# Fitting an antibody to the helical face of a SPOR domain-containing protein

This site on a SPOR domain-containing protein from Endozoicomonas posed a problem of mixed chemistry. A helix and its neighbouring strand offered greasy side chains among polar and charged ones, so the antibody Fv had to cover the surface without stranding groups that prefer water.

Target sequence: MSELKLRLVTTGSLDSLEKVLHSSAEDGLKISNFSAELVPERGHYEVRMSVSGFTSQHQVVSKLAMEKDIRELTPLRR

Starting Fv: VH: QVQLVQSGAEVKKPGSSVKVSCKASGYTFTDYGIHWVRQAPGQGLEWIGVIFSRNGYKAYNQKFKGRATITADKSTSTAYMELSSLRSEDTAVYYCARNNPDRSSDSFYFDVWGQGTLVTVSS VL: QIQLTQSPSSLSASVGDRVTITCSASSSVKYIYWYQQKPGKAPKAWIYKTSNLESGVPSRFSGSGSGTDYTLTISSLQPEDFATYYCQQSYSDPLTFGGGTKVEIK

The predicted pose of the binder on its target:
């Protein structure tokens, strides 16, 4: 199964993490790995996750890219 | 009142580069993705890539990866597309277009287009 | 890469005719989007998510379809409908457009 690994930077609100999880699990998408670290000096979460079940990785990334609380969004190399 | 205004036409020689600008007005630039699409004379439309300026996400059609560079300047609400190693086949009208997230939640859909920039590549 | 094949590539019809343009995808897609382009102008958003008319689009236009087969229909062709119509998908990478259907008024 194709897997997309992502690095995100969100606001430091738990609500932001909830939105990321919700958006990443819609429409048959599955999260196989998710970690979040609060970076207090920057006031944000650094998130790493793996998503599968997509037909196009641009569809996954574009859903996340439109979330206002996501400050950075980077597909990771394998 | 939403508007995308592009830079003027360019005539280029093979092997050179071109950088087209797209200035947005009438909306919050960071809320929408800006896409680039080209149309060769008498031909159909071809997607080049996208940038979301809020979070820095970019994606390119594989056909253009390595030659196209899409950037944005949030302070001026302006997106740019640079195409390098130009060939005569790159002669086209280049459009910028805004993705509407309200109508494209699981797809890209272009609700506002710039007027187009003709790039002519000839020796 | 999903290829979108539009049919016909061009047509001529009389004012008042019913016109149907097809867009066939090489594999199943979720939605098709349609754009109208007049000569010398940028494309205009026309129909989104297969069947929803964009603001300002006359009610004589409709879109339908599912899976691989989609249509744009003009119930009673008007002179201002002279244009090329493009379908578009972004269900699979890369985003692709159909080759276009040029509609001419006799």
């Amino acid at each position: 199964m194709s897997e997309l690994k992502l690095r995100l930077v969100t606001t430091g609100s738990l609500d932001s993490l909830e939105k990321v999880l919700h958006s990443s699990a819609e429409d048959g998408l599955k999260i196989s790995n998710f970690s979040a670290e609060l970076v207090p000096e920057r006031g944000h979460y650094e998130v790493r996750m793996s998503v599968s079940g997509f037909t196009s990785q641009h569809q996954v990334v574009s859903k996340l890219a439109m979330e206002k609380d996501i400050r950075e969004l980077t597909p990771l190399r394998r | 009142q939403v508007q995308l205004v592009q830079s003027g036409a360019e005539v280029k020689k093979p092997g050179s580069s071109v950088k087209v600008s797209c200035k947005a007005s009438g909306y919050t630039f960071t809320d929408y993705g800006i896409h680039w699409v080209r149309q060769a004379p008498g031909q159909g439309l071809e997607w080049i890539g996208v940038i979301f300026s809020r979070n820095g996400y970019k994606a390119y059609n594989q056909k253009f990866k390595g030659r196209a560079t899409i950037t944005a300047d949030k302070s001026t609400s302006t997106a740019y597309m640079e195409l390098s190693s130009l060939r005569s086949e790159d002669t086209a009208v280049y459009y910028c277009a805004r993705n509407n997230p309200d109508r494209s939640s699981d797809s890209f859909y272009f609700d506002v287009w710039g007027q187009g920039t003709l790039v002519t590549v000839s020796s | 890469q999903i290829q979108l094949t539009q049919s016909p590539s061009s047509l001529s019809a009389s004012v008042g005719d019913r016109v149907t343009i097809t867009c066939s995808a090489s594999s199943s897609v979720k939605y098709i989007y349609w754009y109208q382009q007049k000569p010398g102008k940028a494309p205009k958003a026309w129909i989104y998510k297969t069947s929803n008319l964009e603001s300002g689009v006359p009610s004589r236009f409709s879109g339908s379809g599912s899976g691989t087969d989609y249509t744009l229909t003009i119930s009673s062709l008007q002179p201002e409908d002279f244009a090329t119509y493009y379908c578009q998908q972004s269900y699979s990478d890369p985003l692709t457009f159909g080759g276009g259907t040029k509609v001419e008024i006799k």

Every structure and outcome here was computed, with each swap judged from a modelled interface and nothing measured. Binder residues carry HC or LC for the heavy or light chain, and unprefixed residues are the target's. Numbering is sequential along each chain. The baseline was the best design at the time, and swaps were carried forward only where stated.

## The CDR3 loops along the helix

Round 1 tried HC D106Q + LC Y91K. The aspartate had grazed Q59, while the tyrosine lay against T55 and hydrogen-bonded to it through its backbone. With these swaps, the binder's predicted hold loosened. The complex could not be placed reliably, so neither swap could be blamed individually.

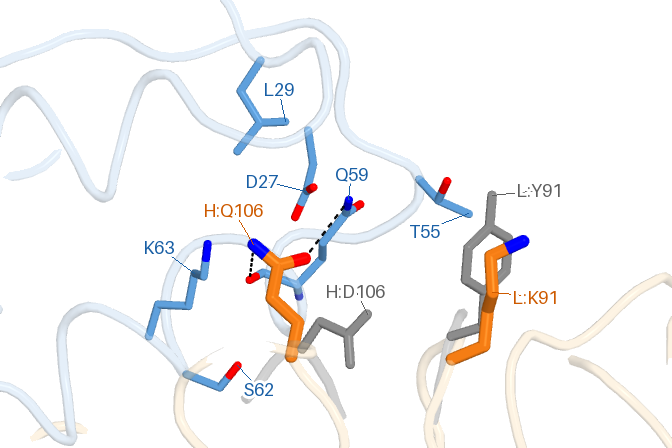
HC D106Q + LC Y91K are shown near T55 and Q59, with old side chains gray, new ones orange and target residues blue. The close-ups each come from a single predicted structure, whose polar contacts are dashed; a bond that most other predictions lack is treated as absent in the text.

Round 2 tried HC P101L + LC S92G. The proline had rested on M66, and the serine had brushed T55 and S56. With both in place, predicted binding rose sharply, making this the baseline. Leucine reached K63 as well as M66, HC F52 gained S62, and glycine remained marginal. Broader nonpolar contact or a more flexible LC loop could have been responsible.

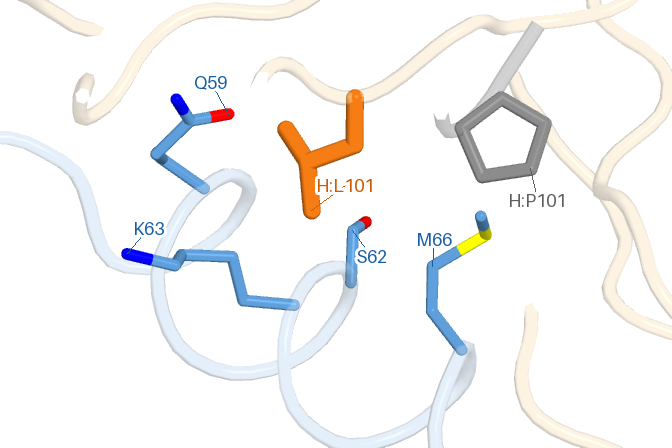
HC P101L is shown beside S62, K63 and M66.

Round 3 tried HC R103E + LC Y91F, replacing an arginine that skimmed K63 and the tyrosine on T55. The model expected binding to fall. Phenylalanine kept the T55 contacts, but glutamate found no steady partner. H58 lost HC F108 while gaining a hydrogen bond from HC Y57. Either the charge reversal or the missing hydroxyl may have mattered.

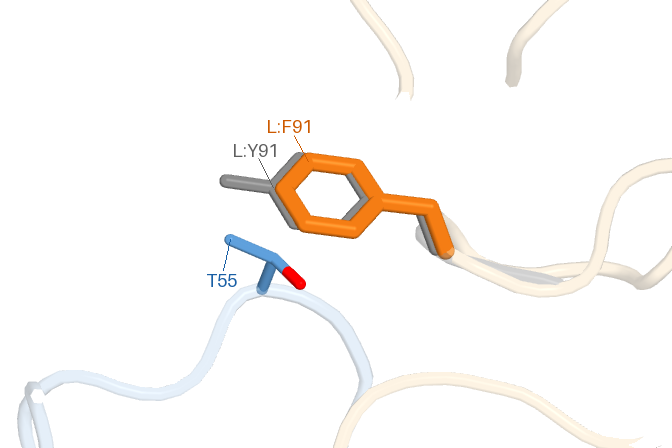
LC Y91F is shown beside T55.

Round 4 tried HC D102S, where aspartate had no consistent target contact. Against the baseline, predicted binding was about unchanged. Serine just reached M66, HC F108 traded H58 for M66, and HC N55 gained I70. The acid appeared dispensable.

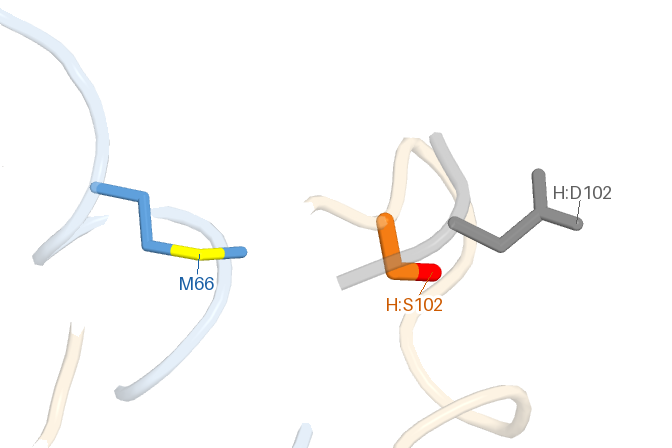
HC D102S is shown near M66.

## The polar margins of the helix

Round 5 tried HC D31T + LC D93L. The HC aspartate had grazed M66 and K68. The LC aspartate had nestled against S56 and H58, hydrogen-bonding to S56 and the Q57 backbone. With this pair, the predicted hold loosened greatly, and no dependable arrangement emerged. Leucine's side chain cannot accept hydrogen bonds, a plausible cause, although the threonine may have contributed.

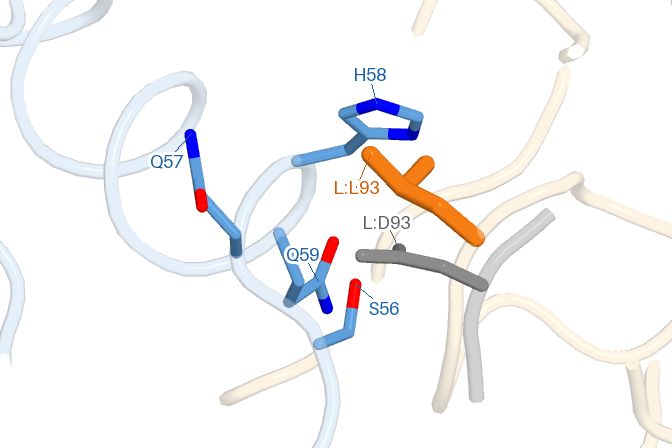
LC D93L is overlaid on the earlier design's pose beside S56, Q57 and H58.

Round 6 tried HC D106E, lengthening an aspartate that now leaned on Q59 and bonded to it through its backbone. With glutamate in place, predicted binding stayed about level. Contact with Q59 became faint and HC N55 gained I70, suggesting that the Q59 interaction was expendable.

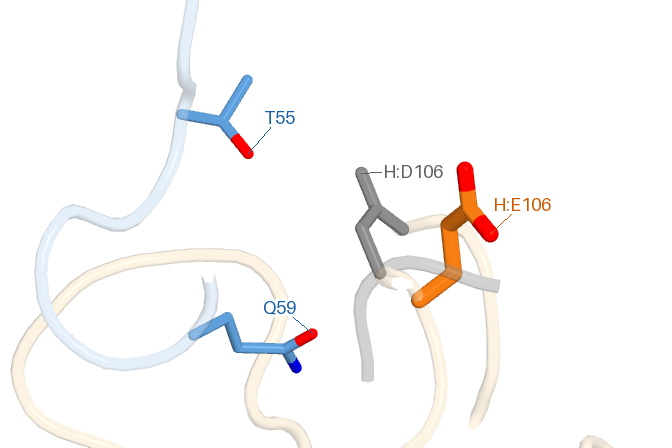
HC D106E is shown with T55 and Q59.

Round 7 tried HC D106H at the same contact with Q59. The model expected binding to hold roughly steady. Histidine lay against D27 instead, and LC D93 lost H58. This position seemed able to change partners at little cost.

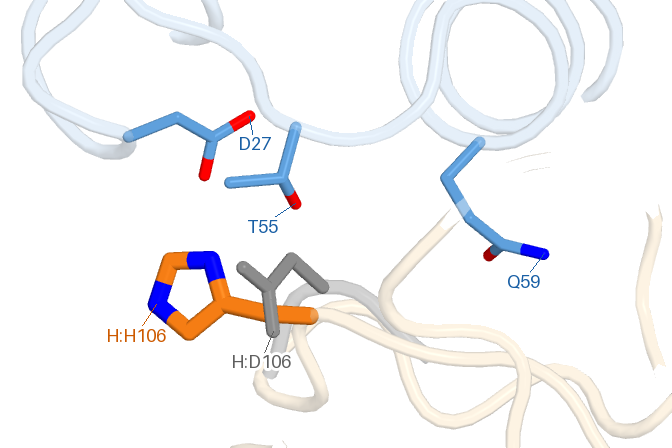
HC D106H is shown with D27, T55 and Q59.

## The helix face and its neighbours

Round 8 tried HC G33D, where glycine had made no steady contact. Against the baseline, this was predicted to be a far poorer binder. Aspartate scarcely reached S62, and HC Y57 lost A65, although HC R54 gained a bond to that residue's backbone. The likely cost was drawing a charge out of water without a compensating partner.

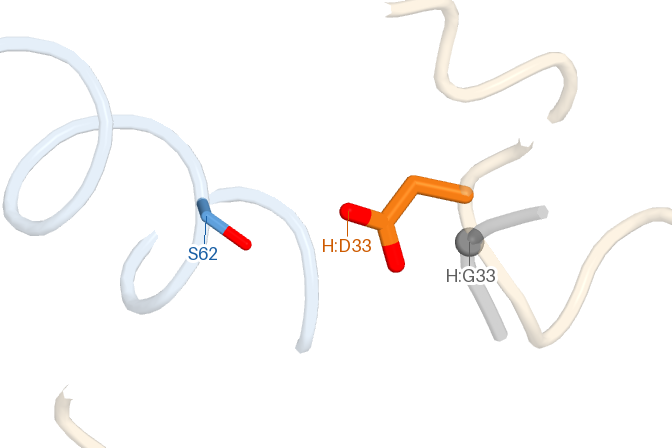
HC G33D is shown near S62.

Round 9 tried HC R54M + HC N55Q. Arginine had lain against K68. Asparagine had contacted A65, E72 and L73, bonding to the A65 backbone and pairing its own backbone with that of L73. With these swaps, the predicted hold loosened. Methionine moved to R71, while glutamine bonded to the A65 and I70 backbones but lost the L73 pairing. LC D93 also lost its Q57 bond. These losses may have outweighed the gains, which included a salt bridge from LC K30 to D27.

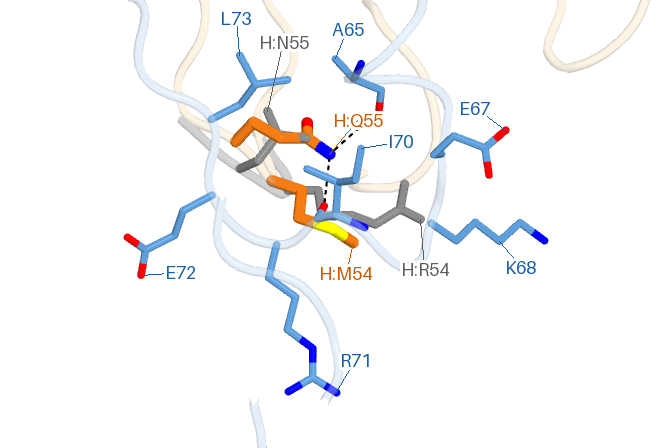
HC R54M + HC N55Q are shown among A65, K68, I70, R71 and L73.

Round 10 tried HC G33E + HC F52S. Glycine had no regular partner, whereas phenylalanine had covered S62, A65 and M66. With both swaps in place, predicted binding fell steeply. Glutamate hydrogen-bonded to S62, but serine only brushed A65, and HC W47 and LC D93 lost H58. One hydrogen bond probably could not repay adding a charge and removing a ring over a largely nonpolar surface.

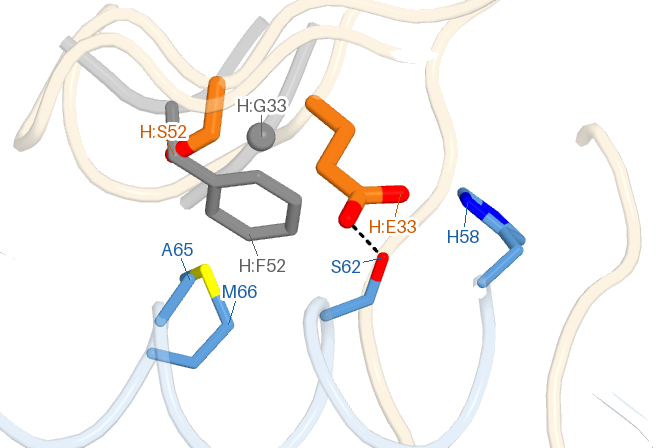
HC G33E + HC F52S are shown with H58, S62, A65 and M66.

Round 11 tried HC L101Y + LC D93V. Leucine had touched K63 and M66, and aspartate had engaged S56, Q57 and H58. The model expected binding to fall sharply. Tyrosine kept leucine's partners, but valine retained only H58, and LC Y91 lost its T55 bond. As in round 5, suspicion fell on losing the aspartate's hydrogen bonds, though tyrosine's bulk was not ruled out.

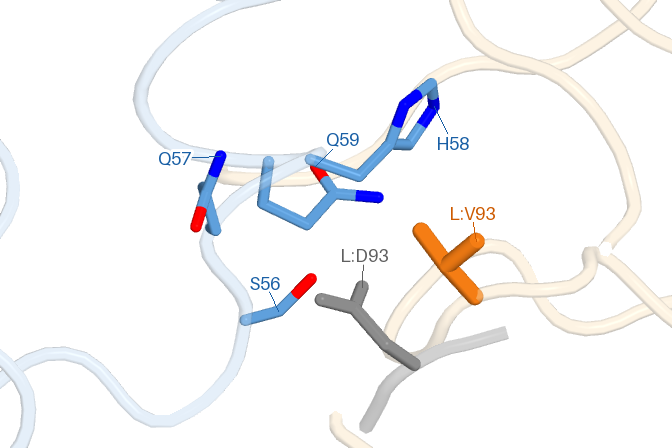
LC D93V is shown beside S56, Q57 and H58.

Round 12 tried HC F52L + HC S107Q, changing the ring over S62, A65 and M66 and a serine that grazed Q59. Against the baseline, the pair was predicted to make a much poorer binder. With no trustworthy placement, contacts could not explain the loss.

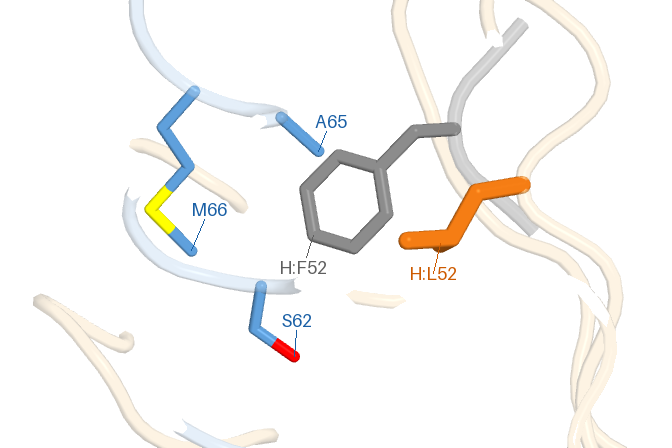
HC F52L is shown with S62, A65 and M66.

Round 13 tried HC G33F + HC D102S, at two positions without steady target contacts. With these swaps, the predicted hold tightened, and both entered the baseline. Phenylalanine settled on V61 and A65, serine stayed free, and the binder shifted. HC Y57 gained L73 and a bond to Q57, HC R54 replaced HC N55 in bonding to the A65 backbone, and HC F52 left S62 and M66. Since the serine alone had been neutral, the gain probably came from the ring covering nonpolar surface that acids had suited poorly.

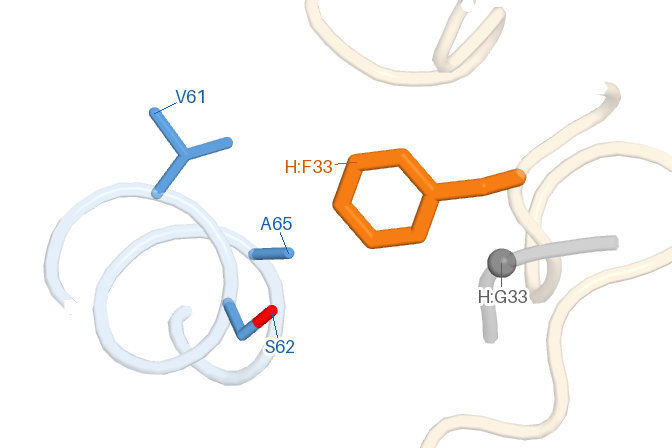
HC G33F is shown with V61, S62 and A65.

## The HC loops across helix and strand

Round 14 tried HC F33G + HC Y57F. Phenylalanine had covered V61 and A65, while tyrosine had bonded to Q57 and touched V61, L73 and P75. With both swaps in place, predicted binding fell. The binder shifted again, and glycine made no lasting contact. HC F57 touched V61, S62, A65 and P75, but lacked the hydroxyl for Q57. Losing either the ring at HC 33 or that bond could explain the decline.

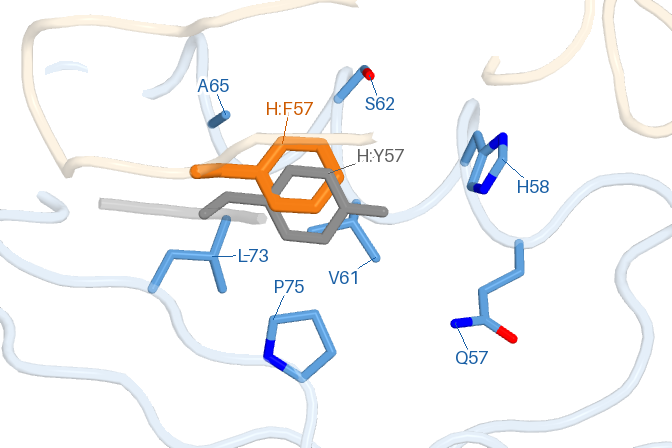
HC Y57F is shown among Q57, V61, A65, L73 and P75.

Round 15 tried HC L101P, where leucine now only skimmed S62, A65 and M66. The model expected binding to rise, and this became the baseline. Proline sat against A65 and M66, HC F33 gained S62, the HC R103 backbone bonded to K63, and LC D93 bonded to S56. The compact, rigid proline probably suited the shifted pose. This did not contradict round 2, where leucine had arrived alongside LC S92G and before HC F33.

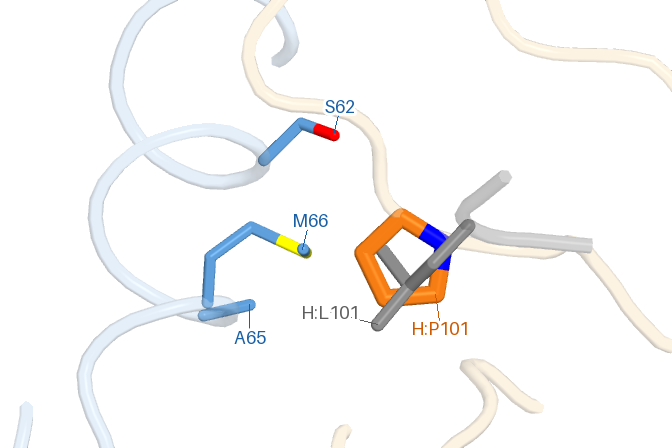
HC L101P is shown with S62, A65 and M66.

Round 16 tried HC F52L + HC F108M, replacing rings on A65 and H58, respectively. Against the baseline, the pair was predicted to leave a poorer binder. Both replacements kept those partners, but HC R54 lost K68, and bonds from HC S102 to S62 and HC R103 to S23 disappeared. One or both rings may have braced the surrounding loops.

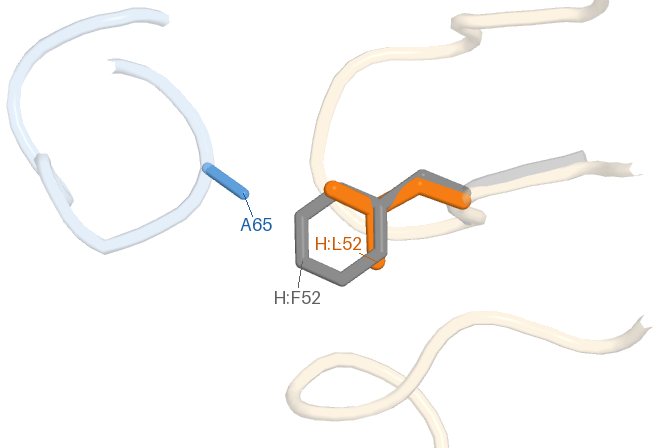
HC F52L is shown beside A65.

Round 17 tried HC R54N. Arginine had bonded to the A65 backbone and lain against K68 despite their like charges. With asparagine, the predicted hold loosened. The shorter side chain merely grazed I70 and R71, and backbone bonds from HC S102 to S62 and LC Y91 to S56 vanished. Arginine's reach apparently outweighed the repulsion.

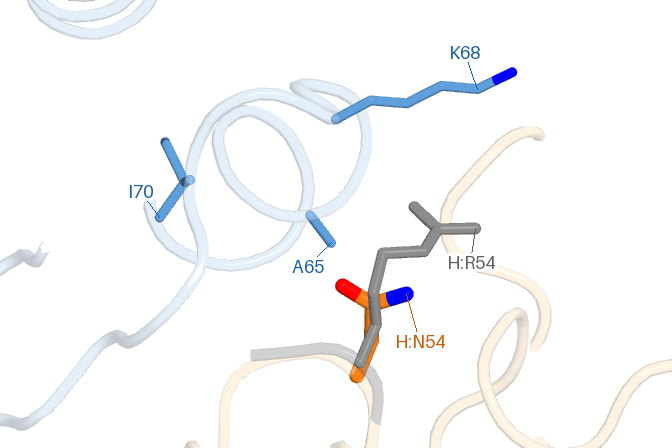
HC R54N is shown with A65, K68 and I70.

## The whole interface

The best design came from round 15. It differed from the start by HC G33F + HC D102S + LC S92G and was predicted to bind far better, with a confidently modelled interface.

Final Fv: VH: QVQLVQSGAEVKKPGSSVKVSCKASGYTFTDYFIHWVRQAPGQGLEWIGVIFSRNGYKAYNQKFKGRATITADKSTSTAYMELSSLRSEDTAVYYCARNNPSRSSDSFYFDVWGQGTLVTVSS VL: QIQLTQSPSSLSASVGDRVTITCSASSSVKYIYWYQQKPGKAPKAWIYKTSNLESGVPSRFSGSGSGTDYTLTISSLQPEDFATYYCQQSYGDPLTFGGGTKVEIK

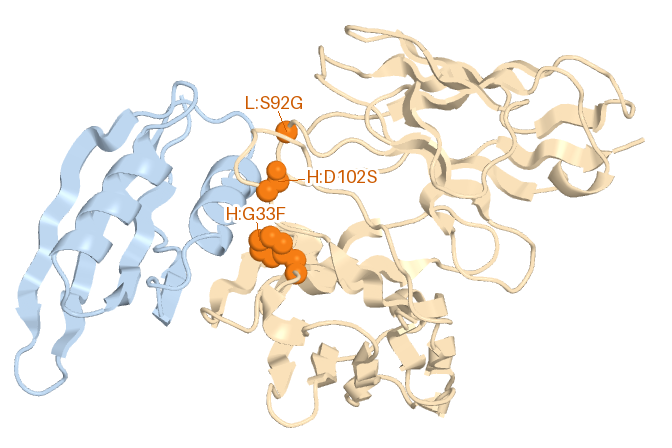
The final complex is shown with the target pale blue, the binder pale orange and side chains that differ from the start as orange spheres.

The predictions favored nonpolar cover over V61, A65 and M66, supplied by phenylalanines at HC 33 and HC 52 and, in that setting, proline at HC 101. Around this core they favored HC R54 reaching the A65 backbone, HC N55 pairing with L73, HC Y57 spanning helix and strand, and HC F108 on H58. At the edges, HC R103 formed salt bridges with E26 and E67, while LC Y91 and LC D93 hydrogen-bonded along T55 to Q57. Many of these positions were changed only in pairs, so their individual importance remained an inference.

The predictions tolerated serine at HC 102 and glutamate or histidine at HC 106. They disfavored acids at HC 33 and a short side chain at HC 54, along with combinations that removed the HC F52 ring, reversed the HC R103 charge or made LC 93 hydrophobic.